# Substitutions in a minibinder against a Pseudomonadota lysozyme

The starting design was a 64-residue minibinder that laid three helices against a largely helical surface of a lysozyme from Pseudomonadota.

Target sequence: MSRLVKRGLLGGLVATAVGLAAITHTGEEEGLKLKAYIPIPGDRPTICYGETKRVRMGQTATKAECDAMLLKRLDEFAGKVETCVKAPMSDRTLVSFVGLAYNIGSGGFCGSTVVRRYNAGDRRGACDAMLMWNKAGGRVVRGLTLRRERERAMCLAGL

Starting design: DDADEDTAYVRNPANQRRLSRLLKLLAEPFMAGDEDGRVRRYFRNLFRRLERNYGFEFDFDYDF

Predicted complex (target, then binder):
């Protein structure tokens, strides 16, 4: 699971809901860190649910502060998705796209086949294109495939 | 200063309404595999903290 968190340069805030499945697998509070840490050598200082913005080693936070960081980042990612998706989205479609954008980066999302198809009116084809994002290190990862399938289902349910 | 900005954002009622809708949908996919109730408990505790600390009023039943 820590390798999947590393795929997001922005940390794991929105993916915390996705990462809760990993938390239930490994333990109750491992997805929430109240003291800044380095997830793996070379990563940025990280805190809370995976926040890296302006985080320094030695920093601490309360659960309430971590929750506020999470919610602010959720809305920031939603805003980035809304900037590049030029057609109306239901909340379900928006949440599915936010989950993908967090995982692959907002820049990668905005330049993706998902966004191109959605903006072109091919709503179902956009949801299907989410399945293309199932690789890590050039290999198909079963965990990513399963996540994309759930996100696609939510995307379709919002059409 | 960053914490104050995040807190002010989260305390804003319009933001809370949007966040409440998104939080509900973010939680839904994780409930299906929650055999021992850990995911359910995690979200319930998060929502209760948000009500207590920031005044959220959720319009859905989160007592999963």
């Amino acid at each position: 699971m820590s390798r999947l968190v590393k795929r997001g340069l922005l940390g794991g805030l929105v993916a915390t809901a996705v990462g809760l499945a990993a938390i239930t697998h490994t333990g109750e509070e491992e997805g929430l860190k109240l003291k800044a840490y380095i997830p793996i050598p070379g990563d940025r200082p990280t805190i809370c649910y995976g926040e890296t913005k302006r985080v320094r080693m030695g920093q601490t936070a309360t659960k309430a502060e971590c929750d506020a960081m999470l919610l602010k980042r959720l809305d920031e990612f939603a805003g980035k998705v809304e900037t590049c998706v030029k057609a109306p989205m239901s909340d379900r479609t928006l949440v599915s796209f936010v989950g993908l954008a967090y995982n692959i980066g907002s820049g990668g999302f905005c330049g993706s086949t998902v966004v191109r198809r959605y903006n072109a009116g091919d709503r179902r084809g956009a949801c299907d294109a989410m399945l293309m994002w199932n690789k890590a290190g050039g290999r198909v990862v079963r965990g990513l495939t399963l996540r994309r399938e759930r996100e696609r289902a939510m995307c379709l349910a919002g059409l | 200063d960053d914490a104050d900005e995040d807190t002010a954002y989260v305390r804003n009622p319009a933001n809370q309404r949007r966040l409440s809708r998104l939080l509900k949908l973010l939680a839904e996919p994780f409930m299906a595999g929650d055999e021992d109730g850990r995911v359910r408990r995690y979200f319930r505790n998060l929502f209760r903290r948000l009500e207590r600390n920031y005044g959220f009023e959720f319009d859905f039943d989160y007592d999963f």

Binder helix 1 lay along target A68, L71 and K72. Helix 2 covered target L74 and V95, with salt bridges on either side, and helix 3 ran from target L20, I23 and T24 to A64 and D67. All structures and binding effects described here were predicted by computation, not measured. Each candidate was made from, and compared with, the best design so far.

## R38S/R49S

The R38S/R49S candidate ranked worse than the starting design and was dropped. In helix 3, binder R49 had formed a salt bridge with target D67 and a hydrogen bond with target Y49, whereas serine only grazed D67. Binder S38 gained a hydrogen bond to target H25. The lost R49 interactions were the likelier cause, although the substitutions were not tested separately.

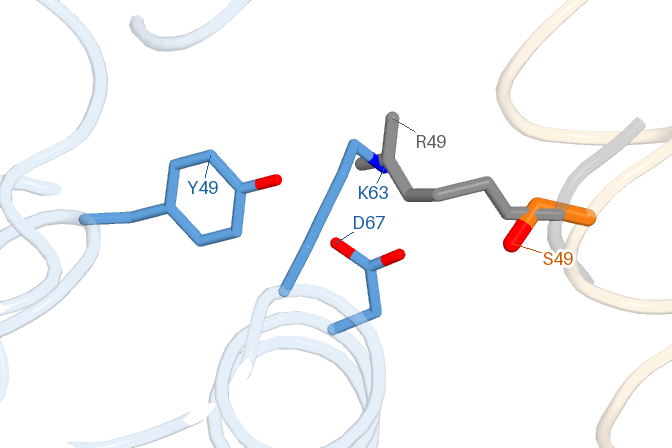
R49S beside target Y49, K63 and D67, with the old side chain gray, the new one orange and target residues blue. In every panel, a dashed line is a polar contact in that particular model; only those that persist from model to model count as bonds in the text.

## D2E

D2E left the ranking about the same and was not kept. The helix 1 aspartate had paired with target R54, and the longer glutamate reached both K53 and R54. The added salt bridge to this loop brought no evident benefit.

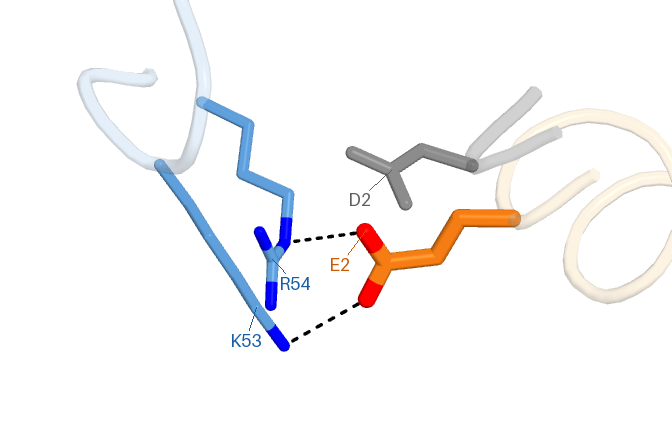
D2E with target K53 and R54.

## L22W

With L22W, predicted binding was essentially unchanged, so leucine stayed. In helix 2, tryptophan kept the contact with target V95 and exchanged L74 for D75, A78 and L94, while binder R18 lost its salt bridge to target E82. The site apparently had room for a large ring without rewarding it.

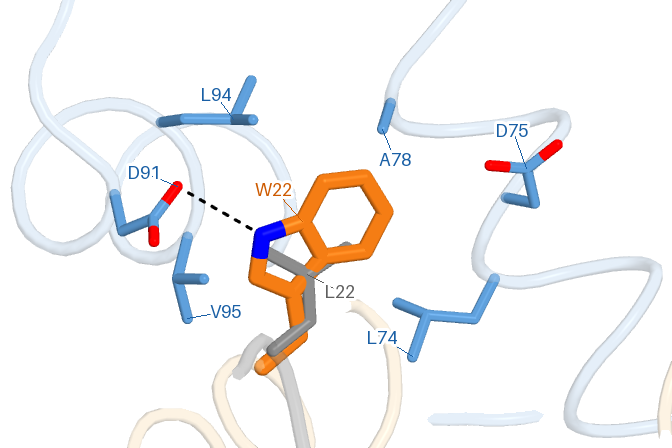
L22W among target L74, D75, A78, L94 and V95.

## R49Y

R49Y was predicted to impair binding severely and was discarded. The binder's new tyrosine met target I23 and T24 and hydrogen-bonded to D67, but could not replace arginine's salt bridge. The pose shifted, and binder N53 and Y54 lost their packing against target A64. This suggested that the charge pair helped to position helix 3.

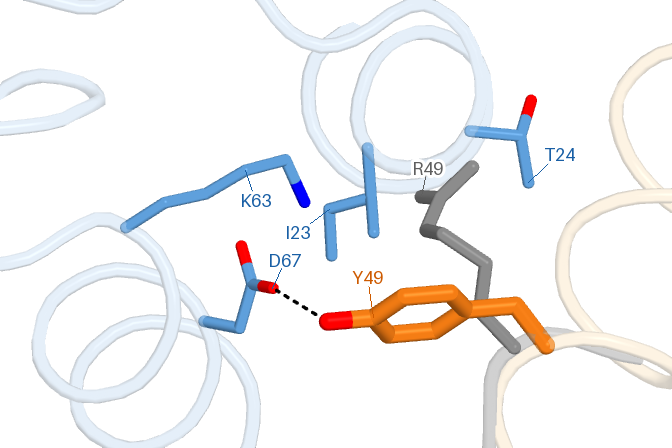
R49Y near target I23, T24, K63 and D67, with the old binder superimposed on the new pose.

## Y9F/L22M

The modelled interface improved with Y9F/L22M, which became the best design so far. In helix 1, F9 still rested against target K72 and D75, without tyrosine's hydrogen bond to D75. Binder M22 retained target L74 and V95 and added A78. Flexible methionine may have fitted this nonpolar patch more closely, but neither substitution could be credited alone.

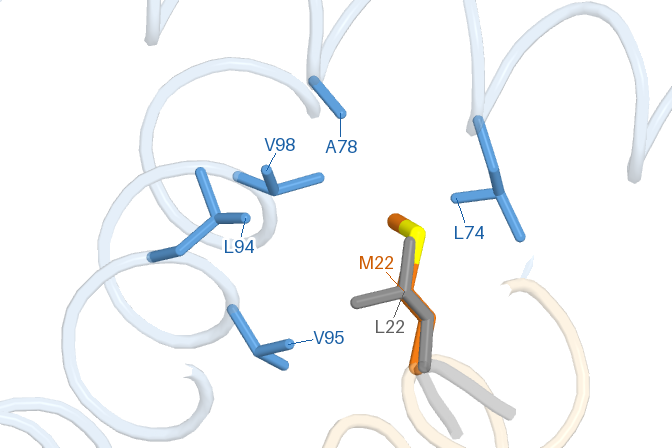
L22M with target L74, A78, L94, V95 and V98.

## F9Y/L26I

F9Y/L26I ranked about level with the best design so far and was not adopted. Tyrosine restored the hydrogen bond to target D75, while in helix 2, I26 kept target L74 but lost V95. Both effects may have been small, or they may have cancelled.

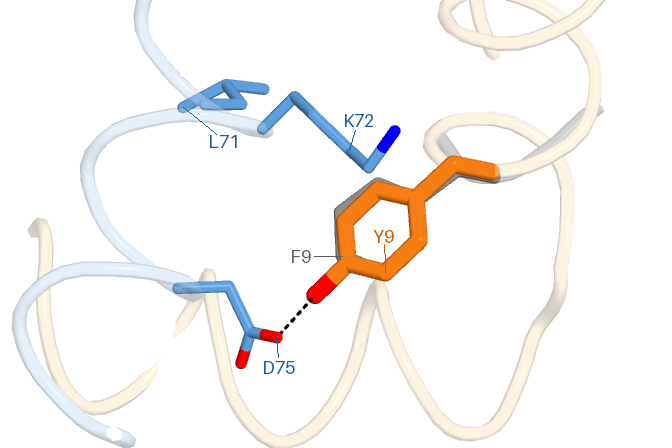
F9Y beside target L71, K72 and D75.

## L19V/L26V

Shortening two helix 2 leucines through L19V/L26V made little difference to predicted binding, and both leucines were retained. Binder V19 only brushed target L71, and V26 left target L74 and V95 for V14. Binder F9 gained contact with target L71, which may have compensated in part.

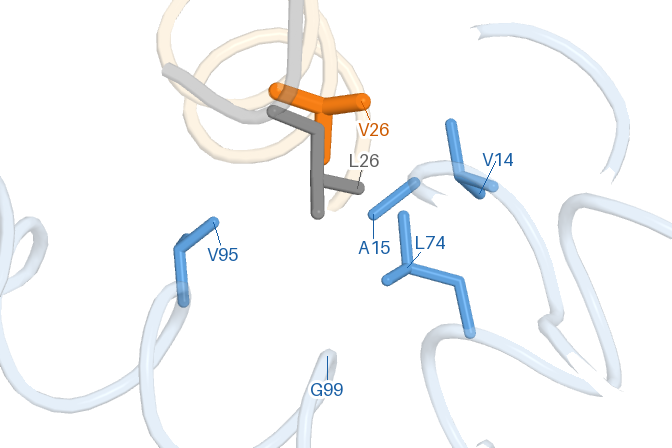
L26V with target V14, A15, L74, V95 and G99.

## L25D

The modelled interface deteriorated sharply with L25D, which was rejected. The helix 2 leucine had lain against target D91, R92 and V95. Aspartate kept only V95, and binder M22 lost target A78. A carboxylate was probably costly here, being partly shielded from water and close to the target's acidic D91.

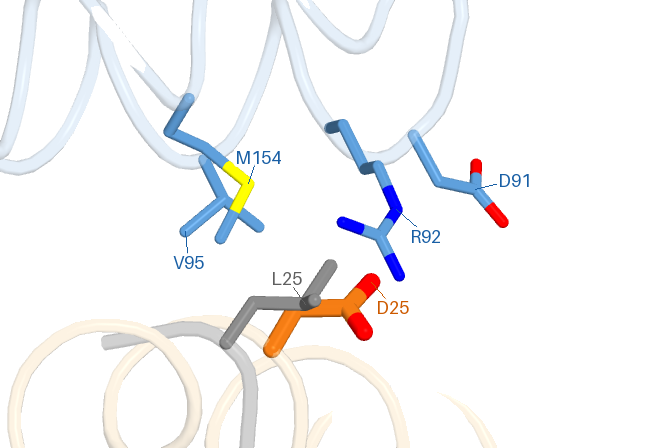
L25D among target D91, R92, V95 and M154.

## R38M/R49Y

R38M/R49Y ranked far worse and was set aside. Binder R38 had hydrogen-bonded to the backbone of target T26, and R49 had engaged target D67 and Y49. The candidate could not be placed reliably on the target, so its contacts could not be interpreted. The outcome agreed with that of R49Y alone and left the effect of R38M unknown.

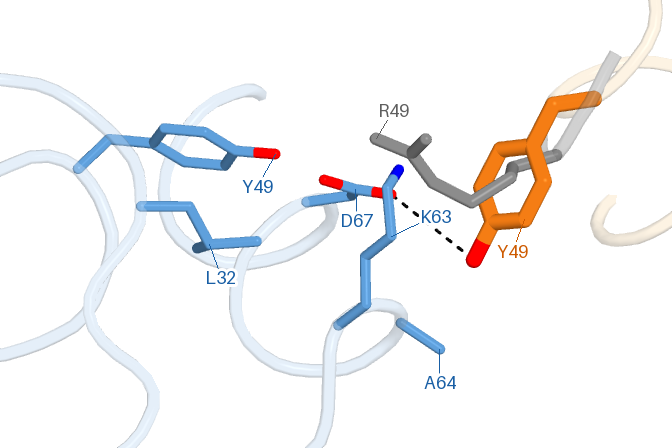
R49Y with target L32, Y49, K63, A64 and D67.

## D6A

D6A was predicted to improve binding and was carried forward. The helix 1 aspartate had contacted only target K72, whereas alanine sat against A68, M69 and K72. The pose shifted, bringing binder A3 to target E65 and binder Y54 to target A68, while binder L50 left target D67. Removing a charge that favors water plausibly let the helix settle onto a partly nonpolar surface.

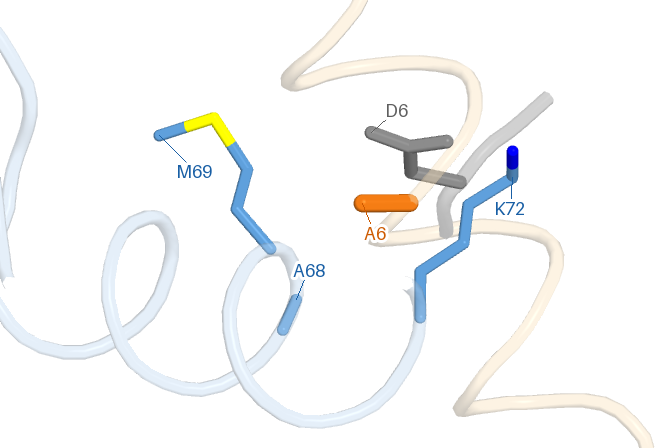
D6A beside target A68, M69 and K72.

## R18E

The charge reversal R18E ranked far worse, and arginine was kept. From helix 2, R18 had formed salt bridges with target D75 and E82, but glutamate made no lasting contact. Lost attraction, perhaps joined by repulsion from this acidic patch, was the likely explanation.

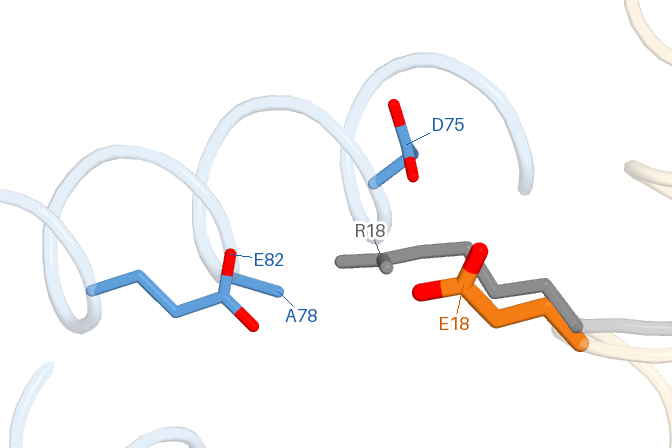
R18E with target D75, A78 and E82.

## P29L

P29L ranked better and entered the best design so far. Proline in helix 2 had touched target R150 and M154, and leucine instead lay along R150 and E151. Binder E5 gained a salt bridge to target R54, and binder F30 and A32 reached target L20 and R150, respectively. Leucine offers more nonpolar surface and restores the backbone amide hydrogen that proline lacks, so both packing and helix geometry may have contributed.

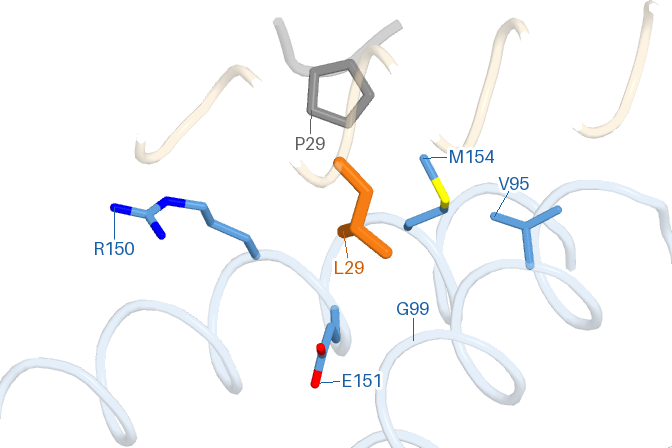
P29L among target V95, G99, R150, E151 and M154.

## L29V

With L29V the modelled interface deteriorated, so leucine remained. Valine kept target E151 but exchanged R150 for M154, while binder F30 gained target R147. Valine's shorter reach and lower preference for helices could each have accounted for the decline.

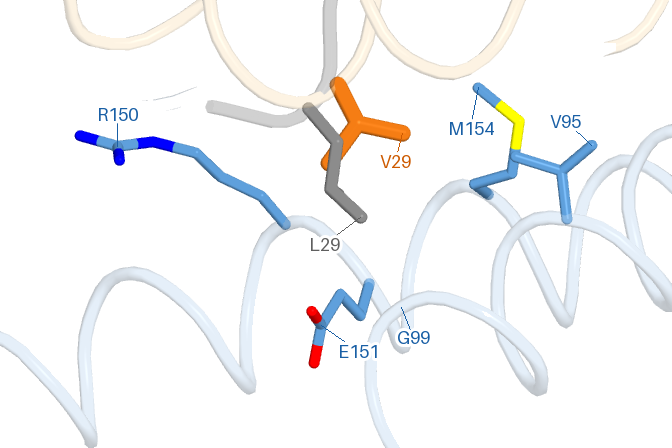
L29V among target V95, G99, R150, E151 and M154.

## A32Y

A32Y had no appreciable effect on the ranking and was not retained. Late in helix 2, tyrosine contacted target R150 just as alanine had, so the ring found no new partner. Elsewhere, binder E28 gained target M154 and binder Y42 lost target Y49.

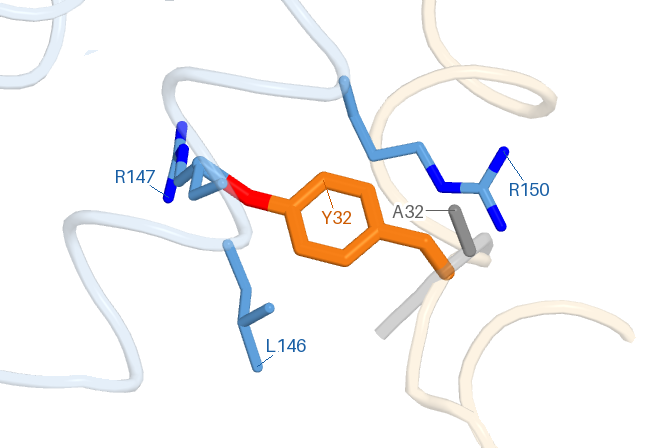
A32Y beside target L146, R147 and R150.

## V10D

A large loss of binding was predicted for V10D, and it was discarded. The helix 1 valine had covered target A68 and L71, whereas aspartate made only a glancing contact with D75. Binder A3, E5 and A6 lost their links to target E65, R54 and A68, respectively, though other contacts formed nearby. The nonpolar patch apparently could not accommodate a charge without disturbing the helix's fit.

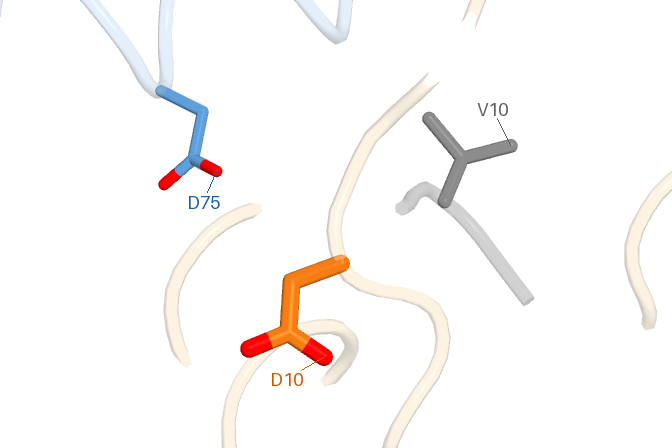
V10D near target D75, with the old binder superimposed on the new pose.

## D2Q

The D2Q candidate ranked about the same and was not taken further. Glutamine gave up the salt bridge to target R54 for a hydrogen bond to E51 and contacts with K53 and M69. Together with D2E, this suggested that binder position 2 accepted varied polar side chains.

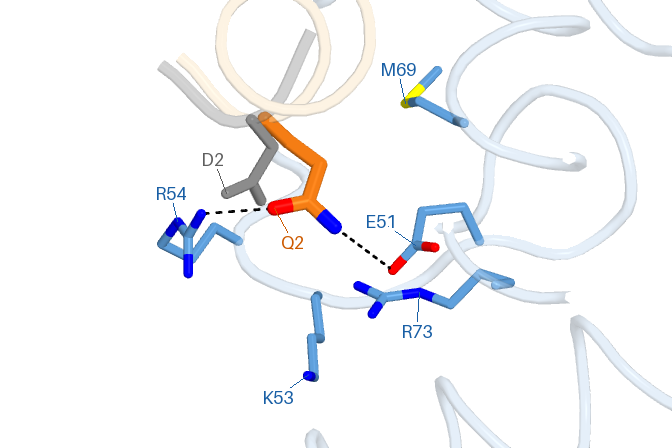
D2Q with target E51, K53, R54, M69 and R73.

## A6F

A6F left predicted binding much as it was, and alanine stayed. Phenylalanine kept target A68, M69 and K72 and added E51 and R73. Binder D2 and E5 lost their salt bridges to target R54, with E5 turning to K53. Since small and large nonpolar residues fared alike, the benefit of D6A probably came from removing aspartate more than from reducing size.

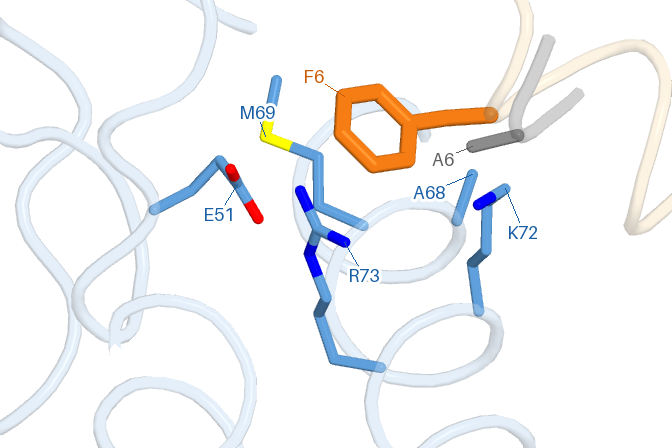
A6F among target E51, A68, M69, K72 and R73.

## A3K

The modelled interface neither improved nor deteriorated appreciably with A3K, which was not kept. Alanine had touched target E65. Lysine added a salt bridge to it, a contact with target M69 and a hydrogen bond to the backbone of target T60. These contacts did not explain the absence of a gain.

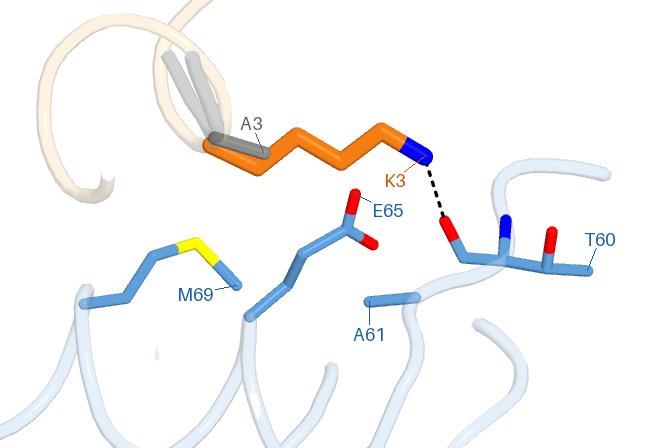
A3K with target T60, A61, E65 and M69.

## F56G

F56G ranked on a par with the best design so far and was not adopted. In the loop after helix 3, phenylalanine had by then only skimmed target L71, and glycine made no persistent contact. Binder Y54 also lost target A68. The ring at position 56 appeared to contribute little to the interface.

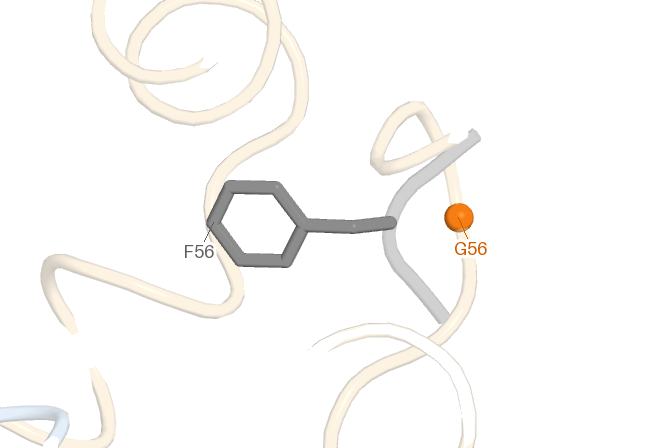
F56G with the old binder superimposed on the new pose and no target residue near enough to draw.

## D6A/Y9F/L22M/P29L

The best design overall carried D6A/Y9F/L22M/P29L. It ranked far better than the starting design, and its interface was predicted with confidence.

Final design: DDADEATAFVRNPANQRRLSRMLKLLAELFMAGDEDGRVRRYFRNLFRRLERNYGFEFDFDYDF

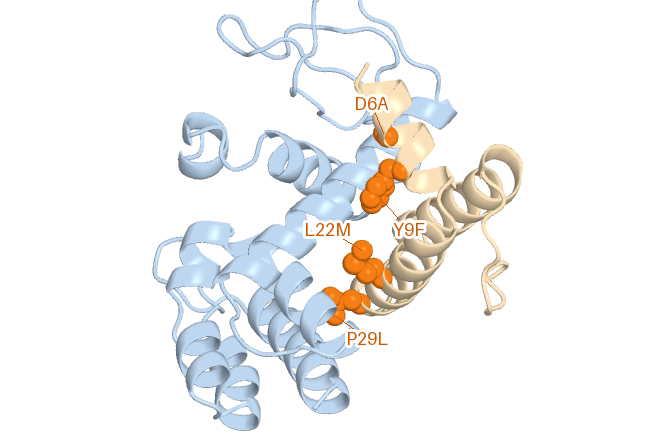
The final complex, with the target pale blue, the binder pale orange and side chains that differ from the start as orange spheres.

## What the predictions favored

The predictions favored a nonpolar center flanked by specific charge pairs. Binder V10 against target A68 and L71, and binder L25 against target V95 and its neighbors, called for hydrophobic side chains. Arginine was preferred at binder positions 18 and 49, facing target D75 and D67, respectively. Position 6 suited a nonpolar residue, small or large, and position 29 suited leucine over proline or valine. Binder F9 and M22 were favored as a pair.

The changes to avoid were acidic residues at binder positions 10, 18 and 25, and the loss of R49, for which tyrosine was a poor replacement. Extra salt bridges from positions 2 and 3, and extra bulk at positions 22 and 32, brought no predicted advantage.